Editing a minibinder against a GSKIP domain-containing protein

The target is a GSKIP domain-containing protein from Neoptera: MESNGETIIQWKKEAQSVLNDIKLHVQDVELSNLQPPSSGVYFNITTLENKKFCIYLGRPGFKVVGNNYDDITIVNNNQVYETPYALLNNISDQYAQSFENLITNKLLELKEKN

The starting minibinder is: SERLLIEFKALLGIDPPFFIPGAFDAPGGMTPEEFLERLKRALELAKKIKIDPTVQKRIIEKLQEMIEEASQ

Folding the sequences together gives this model.
């Protein structure tokens, strides 16, 4: 019976892409040490507000499963986000401003060089 | 829509996962005409990305302001 090896590799690759994409907008983000589920992956976030979460990423999308690293005790959360940006908008009040600051600071740099 | 956001950031030179010809951080500098064209490309992408609407509006307004100044 062939294992979930390729499926696990695919979810780790997807999670790594997410981590890279959002790392500038959080204090910390890393893959969880928890055993991966049959389909999906867990990762841990510390928001700019210093709030900690464990996030499930799978076929339904992104879901908060704990209020600390490696915490999977939230069982009745029906809120699933289709994108990591929608997740961050909900769990981090400072995310939208962080994104705006990144863009506007870059535009200011470009203006000053030209 | 995730693709558009990645492309927008990469065009501006923000942690691009791949090289984009004509991006703002390309070596060799650019002419005023090239700078204006790239601002217009950035504006078109900014209109299409799915982000917080208030933030999106302010980014669009900043790009429009820069295009106006660069056209002088």
């Amino acid at each position: 019976m062939e294992s979930n090896g390729e499926t696990i590799i695919q979810w780790k690759k997807e999670a790594q892409s997410v981590l890279n994409d959002i790392k500038l907008h959080v204090q910390d983000v890393e893959l969880s040490n928890l055993q991966p589920p049959s389909s999906g992956v867990y990762f841990n976030i510390t928001t700019l507000e210093n709030k900690k979460f464990c996030i499930y990423l799978g076929r339904p999308g992104f879901k908060v499963v704990g209020n600390n690293y490696d915490d999977i005790t939230i069982v009745n959360n029906n809120q699933v986000y289709e994108t990591p940006y929608a997740l961050l908008n909900n769990i981090s009040d400072q995310y939208a401003q962080s994104f705006e600051n990144l863009i506007t600071n870059k535009l200011l740099e470009l203006k000053e060089k030209n | 829509s995730e693709r558009l956001l990645i492309e927008f950031k990469a065009l501006l030179g923000i942690d691009p996962p791949f090289f984009i010809p004509g991006a703002f951080d390309a070596p060799g500098g650019m002419t005023p005409e090239e700078f204006l064209e790239r601002l217009k490309r950035a504006l078109e992408l900014a209109k299409k990305i799915k982000i917080d609407p208030t933030v999106q509006k302010r980014i669009i307004e900043k790009l429009q302001e820069m295009i106006e100044e660069a056209s002088q």

Every structure and binding effect described here is a computer prediction, and none has been measured.

Categorise L5I+I14F: is it predicted to be affinity-enhancing, affinity-reducing or affinity-neutral? Affinity-enhancing, and both edits are carried forward. In the binder's first helix, I5 lies against target Y85 and F99, as L5 did. In the following loop, F14 keeps the contacts with target L102 and K106 and also reaches I103. The larger ring may cover this hydrophobic patch better, though the edits share the credit.

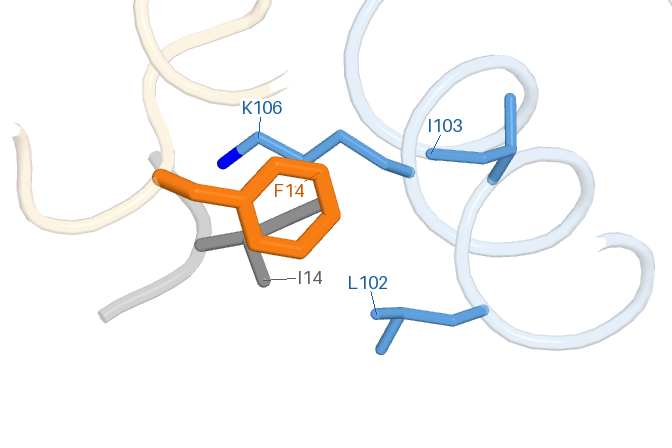
I14F beside target L102, I103 and K106, with the old side chain gray, the new one orange and target residues blue. Each close-up shows one of several predicted models, with close polar atoms joined by dashes; the description keeps to bonds found in a majority of the models.

Give me a call on I49L+I59V: keep, cut or indifferent? Cut; predicted binding is far worse than for the best design so far. Binder loop residue I49 touched target F99, while I59, in the third helix, lay against target F99, E100 and I103. The candidate has no reliable pose, so one can only infer that reshaping one side chain and shortening the other loosens the fit around F99.

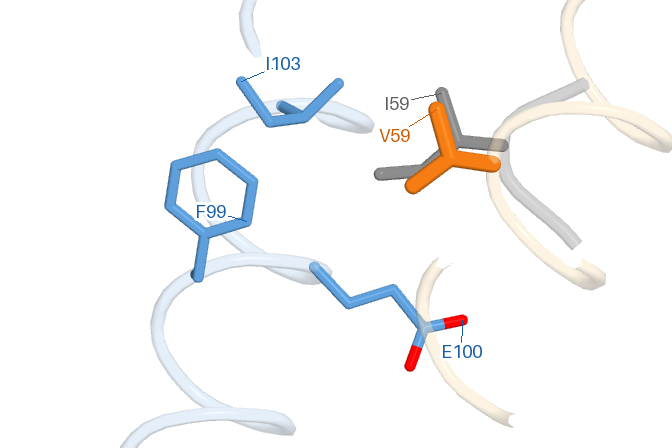
I59V with target F99, E100 and I103.

Briefly: F8L+F35I and predicted binding? They impair it severely. In the binder's second helix, I35 still meets target L110 and N114, as F35 did. In the first, however, F8 rested on target F99 and I103, and L8 makes no lasting contact. Losing that ring is the likelier cause, although contacts elsewhere also shift.

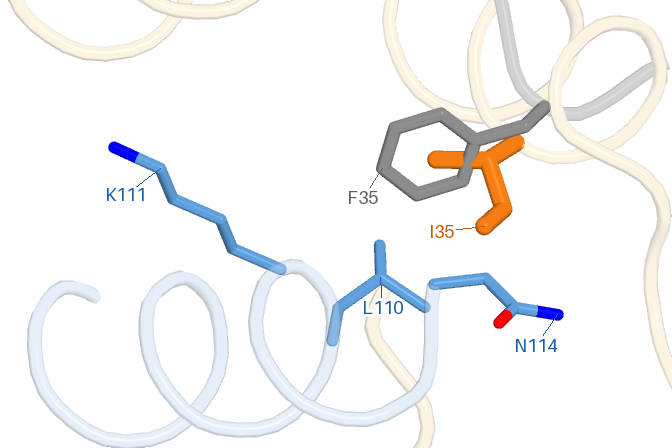
F35I with target L110, K111 and N114.

Does I5A+D52E strengthen or weaken the modelled complex? It weakens it greatly, leaving no dependable pose. Binder I5 sat against target Y85 and F99, and alanine is probably too short to fill that space. Binder loop residue D52 touched target A96, and lengthening it may also contribute.

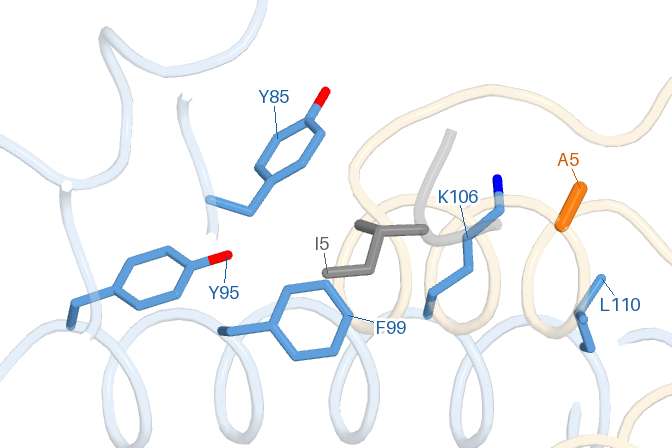
I5A overlaid on the earlier pose, near target Y85, Y95 and F99.

How would you class the predicted effect of F35M+I51Q on affinity? Strongly affinity-reducing, with the binder's placement uncertain. Binder F35 contacted target L110 and N114, and loop residue I51 contacted target A96 and F99. Flexible methionine may replace the ring poorly, and glutamine brings a polar amide to a nonpolar surface.

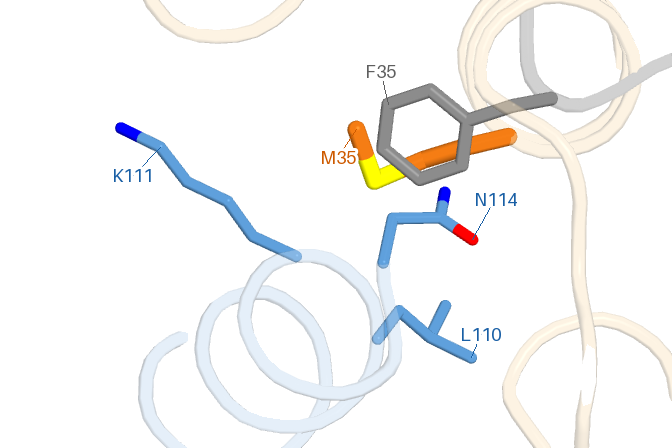
F35M with target L110, K111 and N114.

What is your call on L12E+L63W? Cut; predicted binding worsens sharply and no convincing pose emerges. From the binder's first and third helices, L12 met target I103 and L107, and L63 met L107. Glutamate would be costly to bury there, and tryptophan may be too bulky.

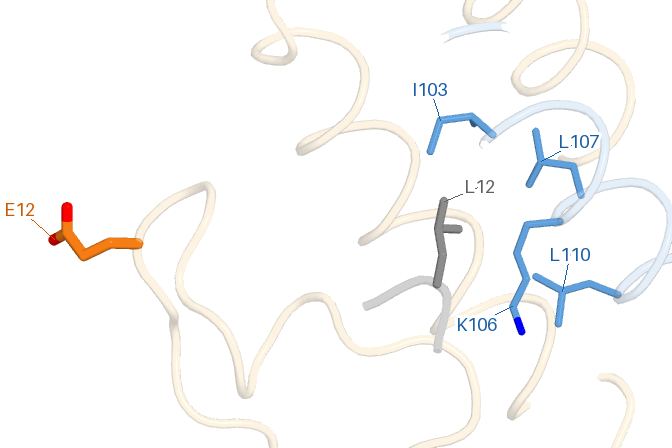
L12E overlaid on the earlier pose, near target I103, K106, L107 and L110.

What does L4E do to predicted binding? It improves it, and the edit stays. Neither leucine nor glutamate at this first-helix position touches the target consistently, so direct contacts do not explain the gain. Nearby, binder E2 leaves target T83, meets A86 and hydrogen-bonds to the backbone of E82, which binder R3 now also leans on. The edit may help indirectly by settling the start of the helix.

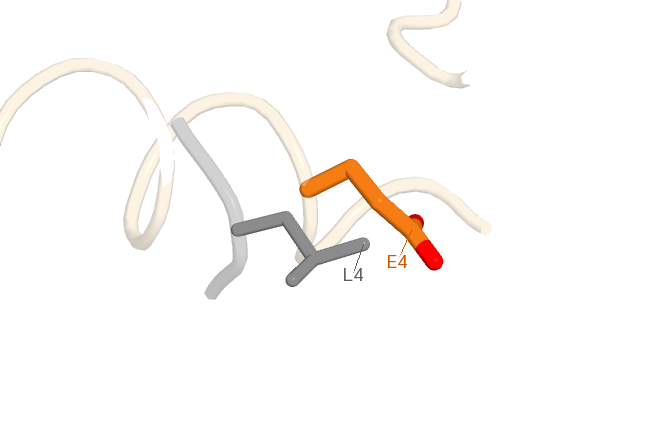
L4E, with no target residue close enough to be drawn.

Is the modelled complex stronger or weaker with F8L+I59M? Much weaker than with the best design so far, and without a trustworthy pose. Binder F8 and I59 both pressed on target F99 and I103, so one patch loses a ring and a branched side chain together. F8L has now appeared in two poor candidates, though never alone.

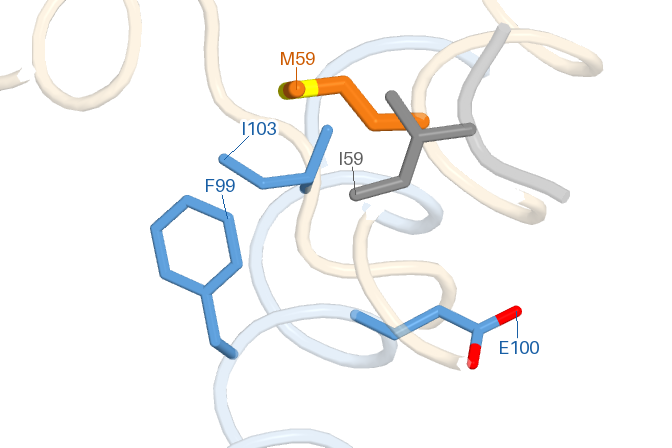
I59M overlaid on the earlier pose, near target F99, E100 and I103.

Categorise I49A+R58Q by its predicted effect on affinity. Heavily affinity-reducing; the binder cannot be placed with confidence. Binder I49 touched target F99, while R58, in the third helix, formed a salt bridge with target E100 and a hydrogen bond with Q97. Alanine gives up nonpolar bulk and glutamine gives up the charge, and either loss could matter.

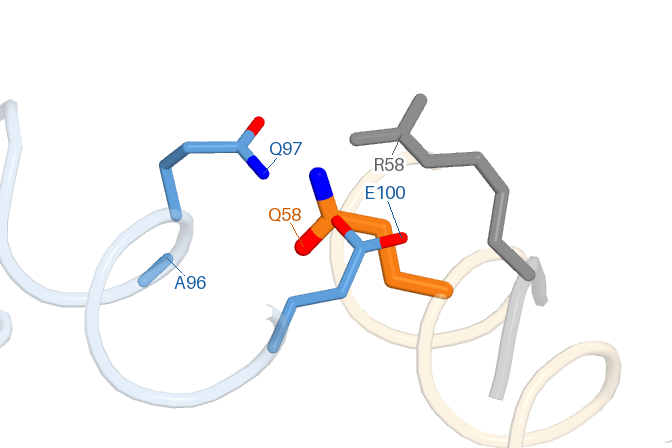
R58Q overlaid on the earlier pose, near target A96, Q97 and E100.

Keep, cut or indifferent on F14D+I59K? Cut; expected binding falls steeply and the pose is unresolved. Binder F14 covered target L102, I103 and K106, and binder I59 covered F99, E100 and I103. The new charges might seem to complement target K106 and E100, but the cost of burying them against the hydrophobic neighbours probably outweighs any attraction.

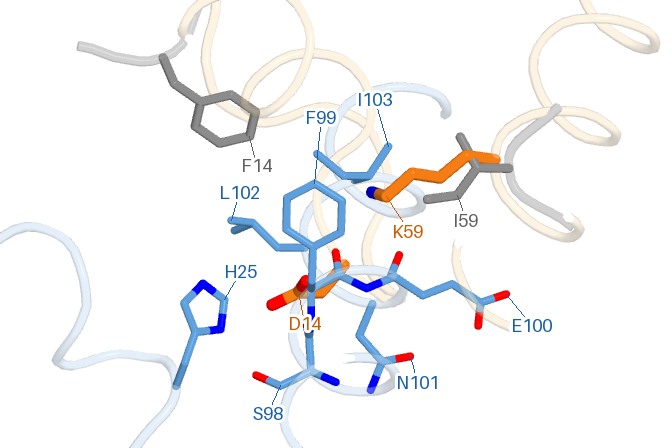
F14D+I59K overlaid on the earlier pose, near target F99, E100, L102 and I103.

In brief, how does E2A+F14L affect predicted binding? It impairs it. Binder A2 touches target T83 and Y85 but lacks the hydrogen bond that E2 made to the E82 backbone. Binder L14 keeps target L102 and K106 yet misses I103, just as the original isoleucine did. The salt bridge from binder K9 to target D21 also disappears, so several losses may add up.

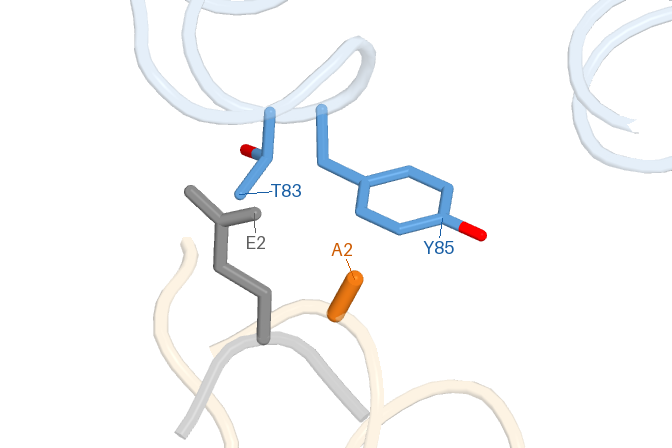
E2A near target T83 and Y85, with the old binder laid onto the new pose.

Does K9P+F35Q strengthen or weaken the predicted complex? It weakens it drastically, and no credible pose remains. Binder K9 paired with target D21 and lay against F99; proline removes the charge and is likely to distort the first helix. Glutamine also replaces the binder ring that met target L110 and N114.

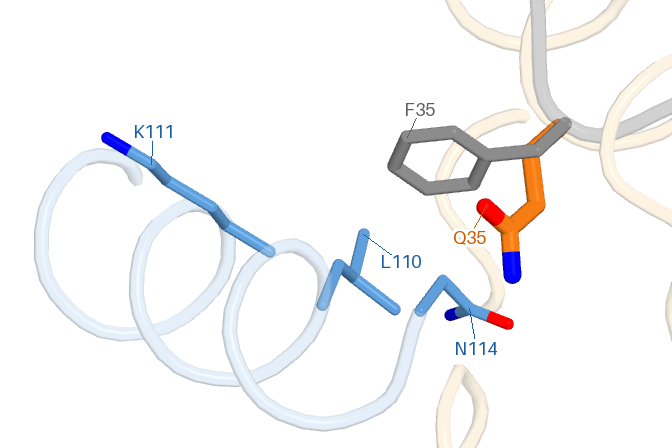
F35Q overlaid on the earlier pose, near target L110, K111 and N114.

Is I6V+V55L expected to enhance affinity, reduce it or leave it alone? To reduce it substantially, with the pose left in doubt. In the binder's first helix, I6 touched target Y85; in its third, V55 sat against target A96 and E100. Valine may fall short at one site or leucine crowd the other, but the contacts do not show why such modest edits cost so much.

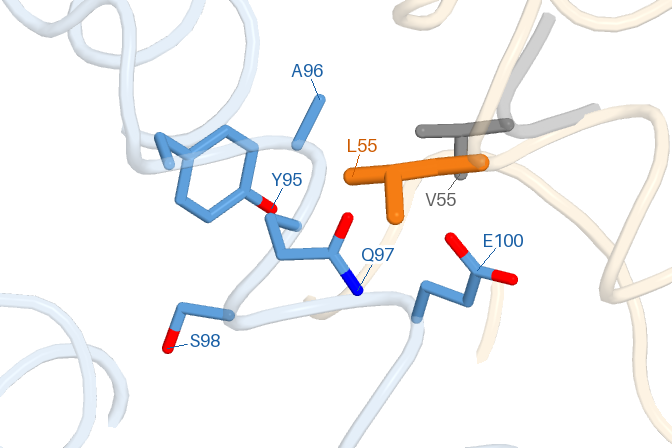
V55L overlaid on the earlier pose, near target A96, Q97 and E100.

Give me a call on K9R+F18H. Keep; predicted binding improves, and both edits go forward. Binder R9 trades lysine's salt bridge with target D21 for hydrogen bonds to the D21 backbone, H25 and Y85, while lying against Y85 and F99. Arginine's broad guanidinium group suits such a cluster of partners. Binder loop position 18 has no persistent target contact before or after, so K9R is the more plausible source of the gain, though it is not tested alone.

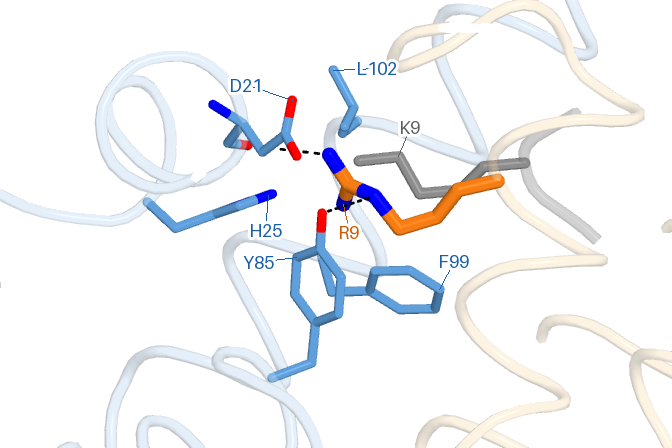
K9R with target D21, H25, Y85 and F99.

Briefly: I5L and predicted binding? It impairs it relative to the best design so far, so isoleucine stays. Both side chains touch target Y85 and F99, but with leucine, binder I6 loses Y85 and binder E2 exchanges its hydrogen bond to the target's E82 backbone for one to T83. Isoleucine's branching near the backbone may seat the helix better.

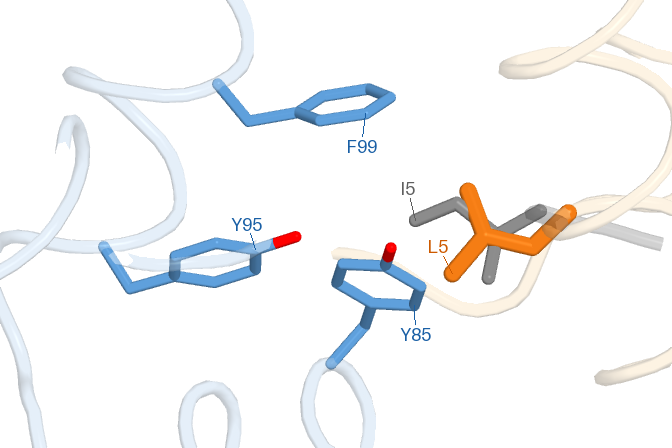
I5L with target Y85, Y95 and F99.

Would R3K+I59T strengthen or weaken the modelled complex? Weaken it, by a wide margin and with no assured pose. Binder R3 formed a salt bridge with target E82, and lysine at least keeps the charge. Threonine is smaller and more polar than binder I59, which met target F99, E100 and I103, making it the stronger suspect.

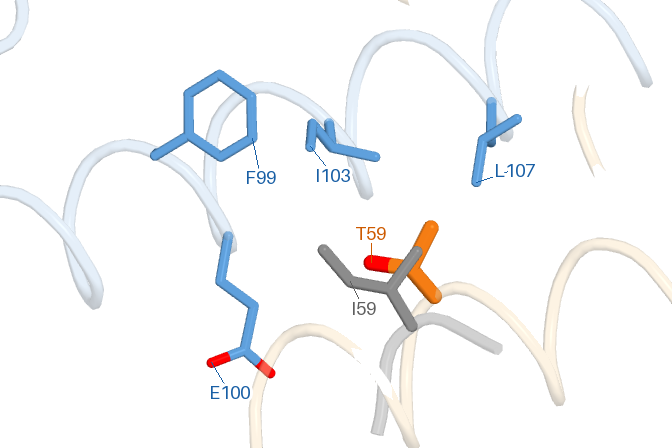
I59T with target F99, E100, I103 and L107.

Categorise F14Y+I59Q: predicted to enhance affinity, reduce it or do neither? Greatly affinity-reducing, with no secure placement. Binder F14 lay on target L102, I103 and K106, and binder I59 on F99, E100 and I103. A hydroxyl and an amide may each lack a partner on this mostly nonpolar surface, and their effects cannot be separated.

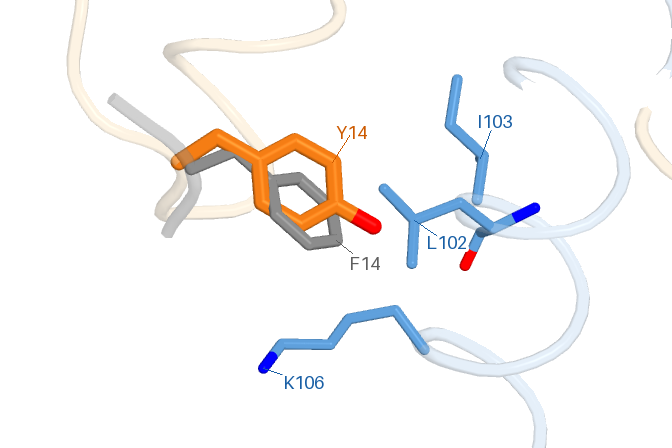
F14Y with target L102, I103 and K106.

The best design overall carries L4E+L5I+K9R+I14F+F18H. It has a confidently modelled interface and is predicted to bind far better than the start: SEREIIEFRALLGFDPPHFIPGAFDAPGGMTPEEFLERLKRALELAKKIKIDPTVQKRIIEKLQEMIEEASQ

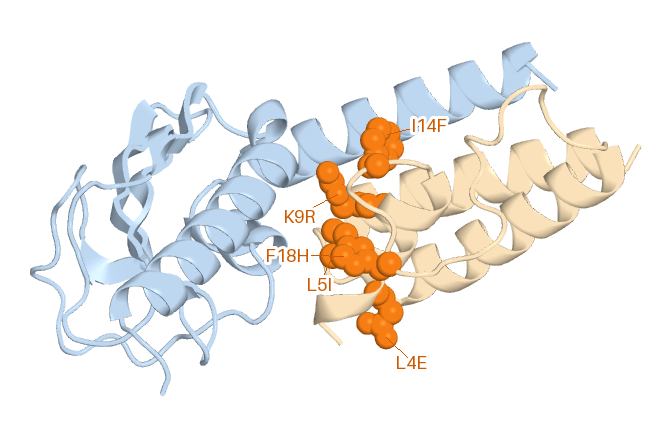
The whole final complex, with the target pale blue, the binder pale orange and side chains that differ from the start as orange spheres.

The predictions favor a close-fitting hydrophobic cover over the target's helical strip of F99, L102, I103, L107 and L110. On the binder, that means isoleucine at 5, 49, 51 and 59, phenylalanine at 8, 14 and 35, and leucine at 12 and 63, with small V55 against target A96. The preference for isoleucine over leucine at 5 is tested alone; the others rest on paired edits. Every candidate that replaces binder I59 fares far worse, although each carries a second edit.

Around that strip, the predictions favor polar side chains with matching partners: binder R9 at target D21, H25 and Y85, binder E2 and R3 at target E82, and binder R58 at target E100. Glutamate also does better than leucine at binder position 4, which lacks steady target contact. They argue against charged or polar groups on the hydrophobic strip, shrinking the side chains that cover it, proline within the first helix, and assuming that a similar hydrophobic residue will fit equally well.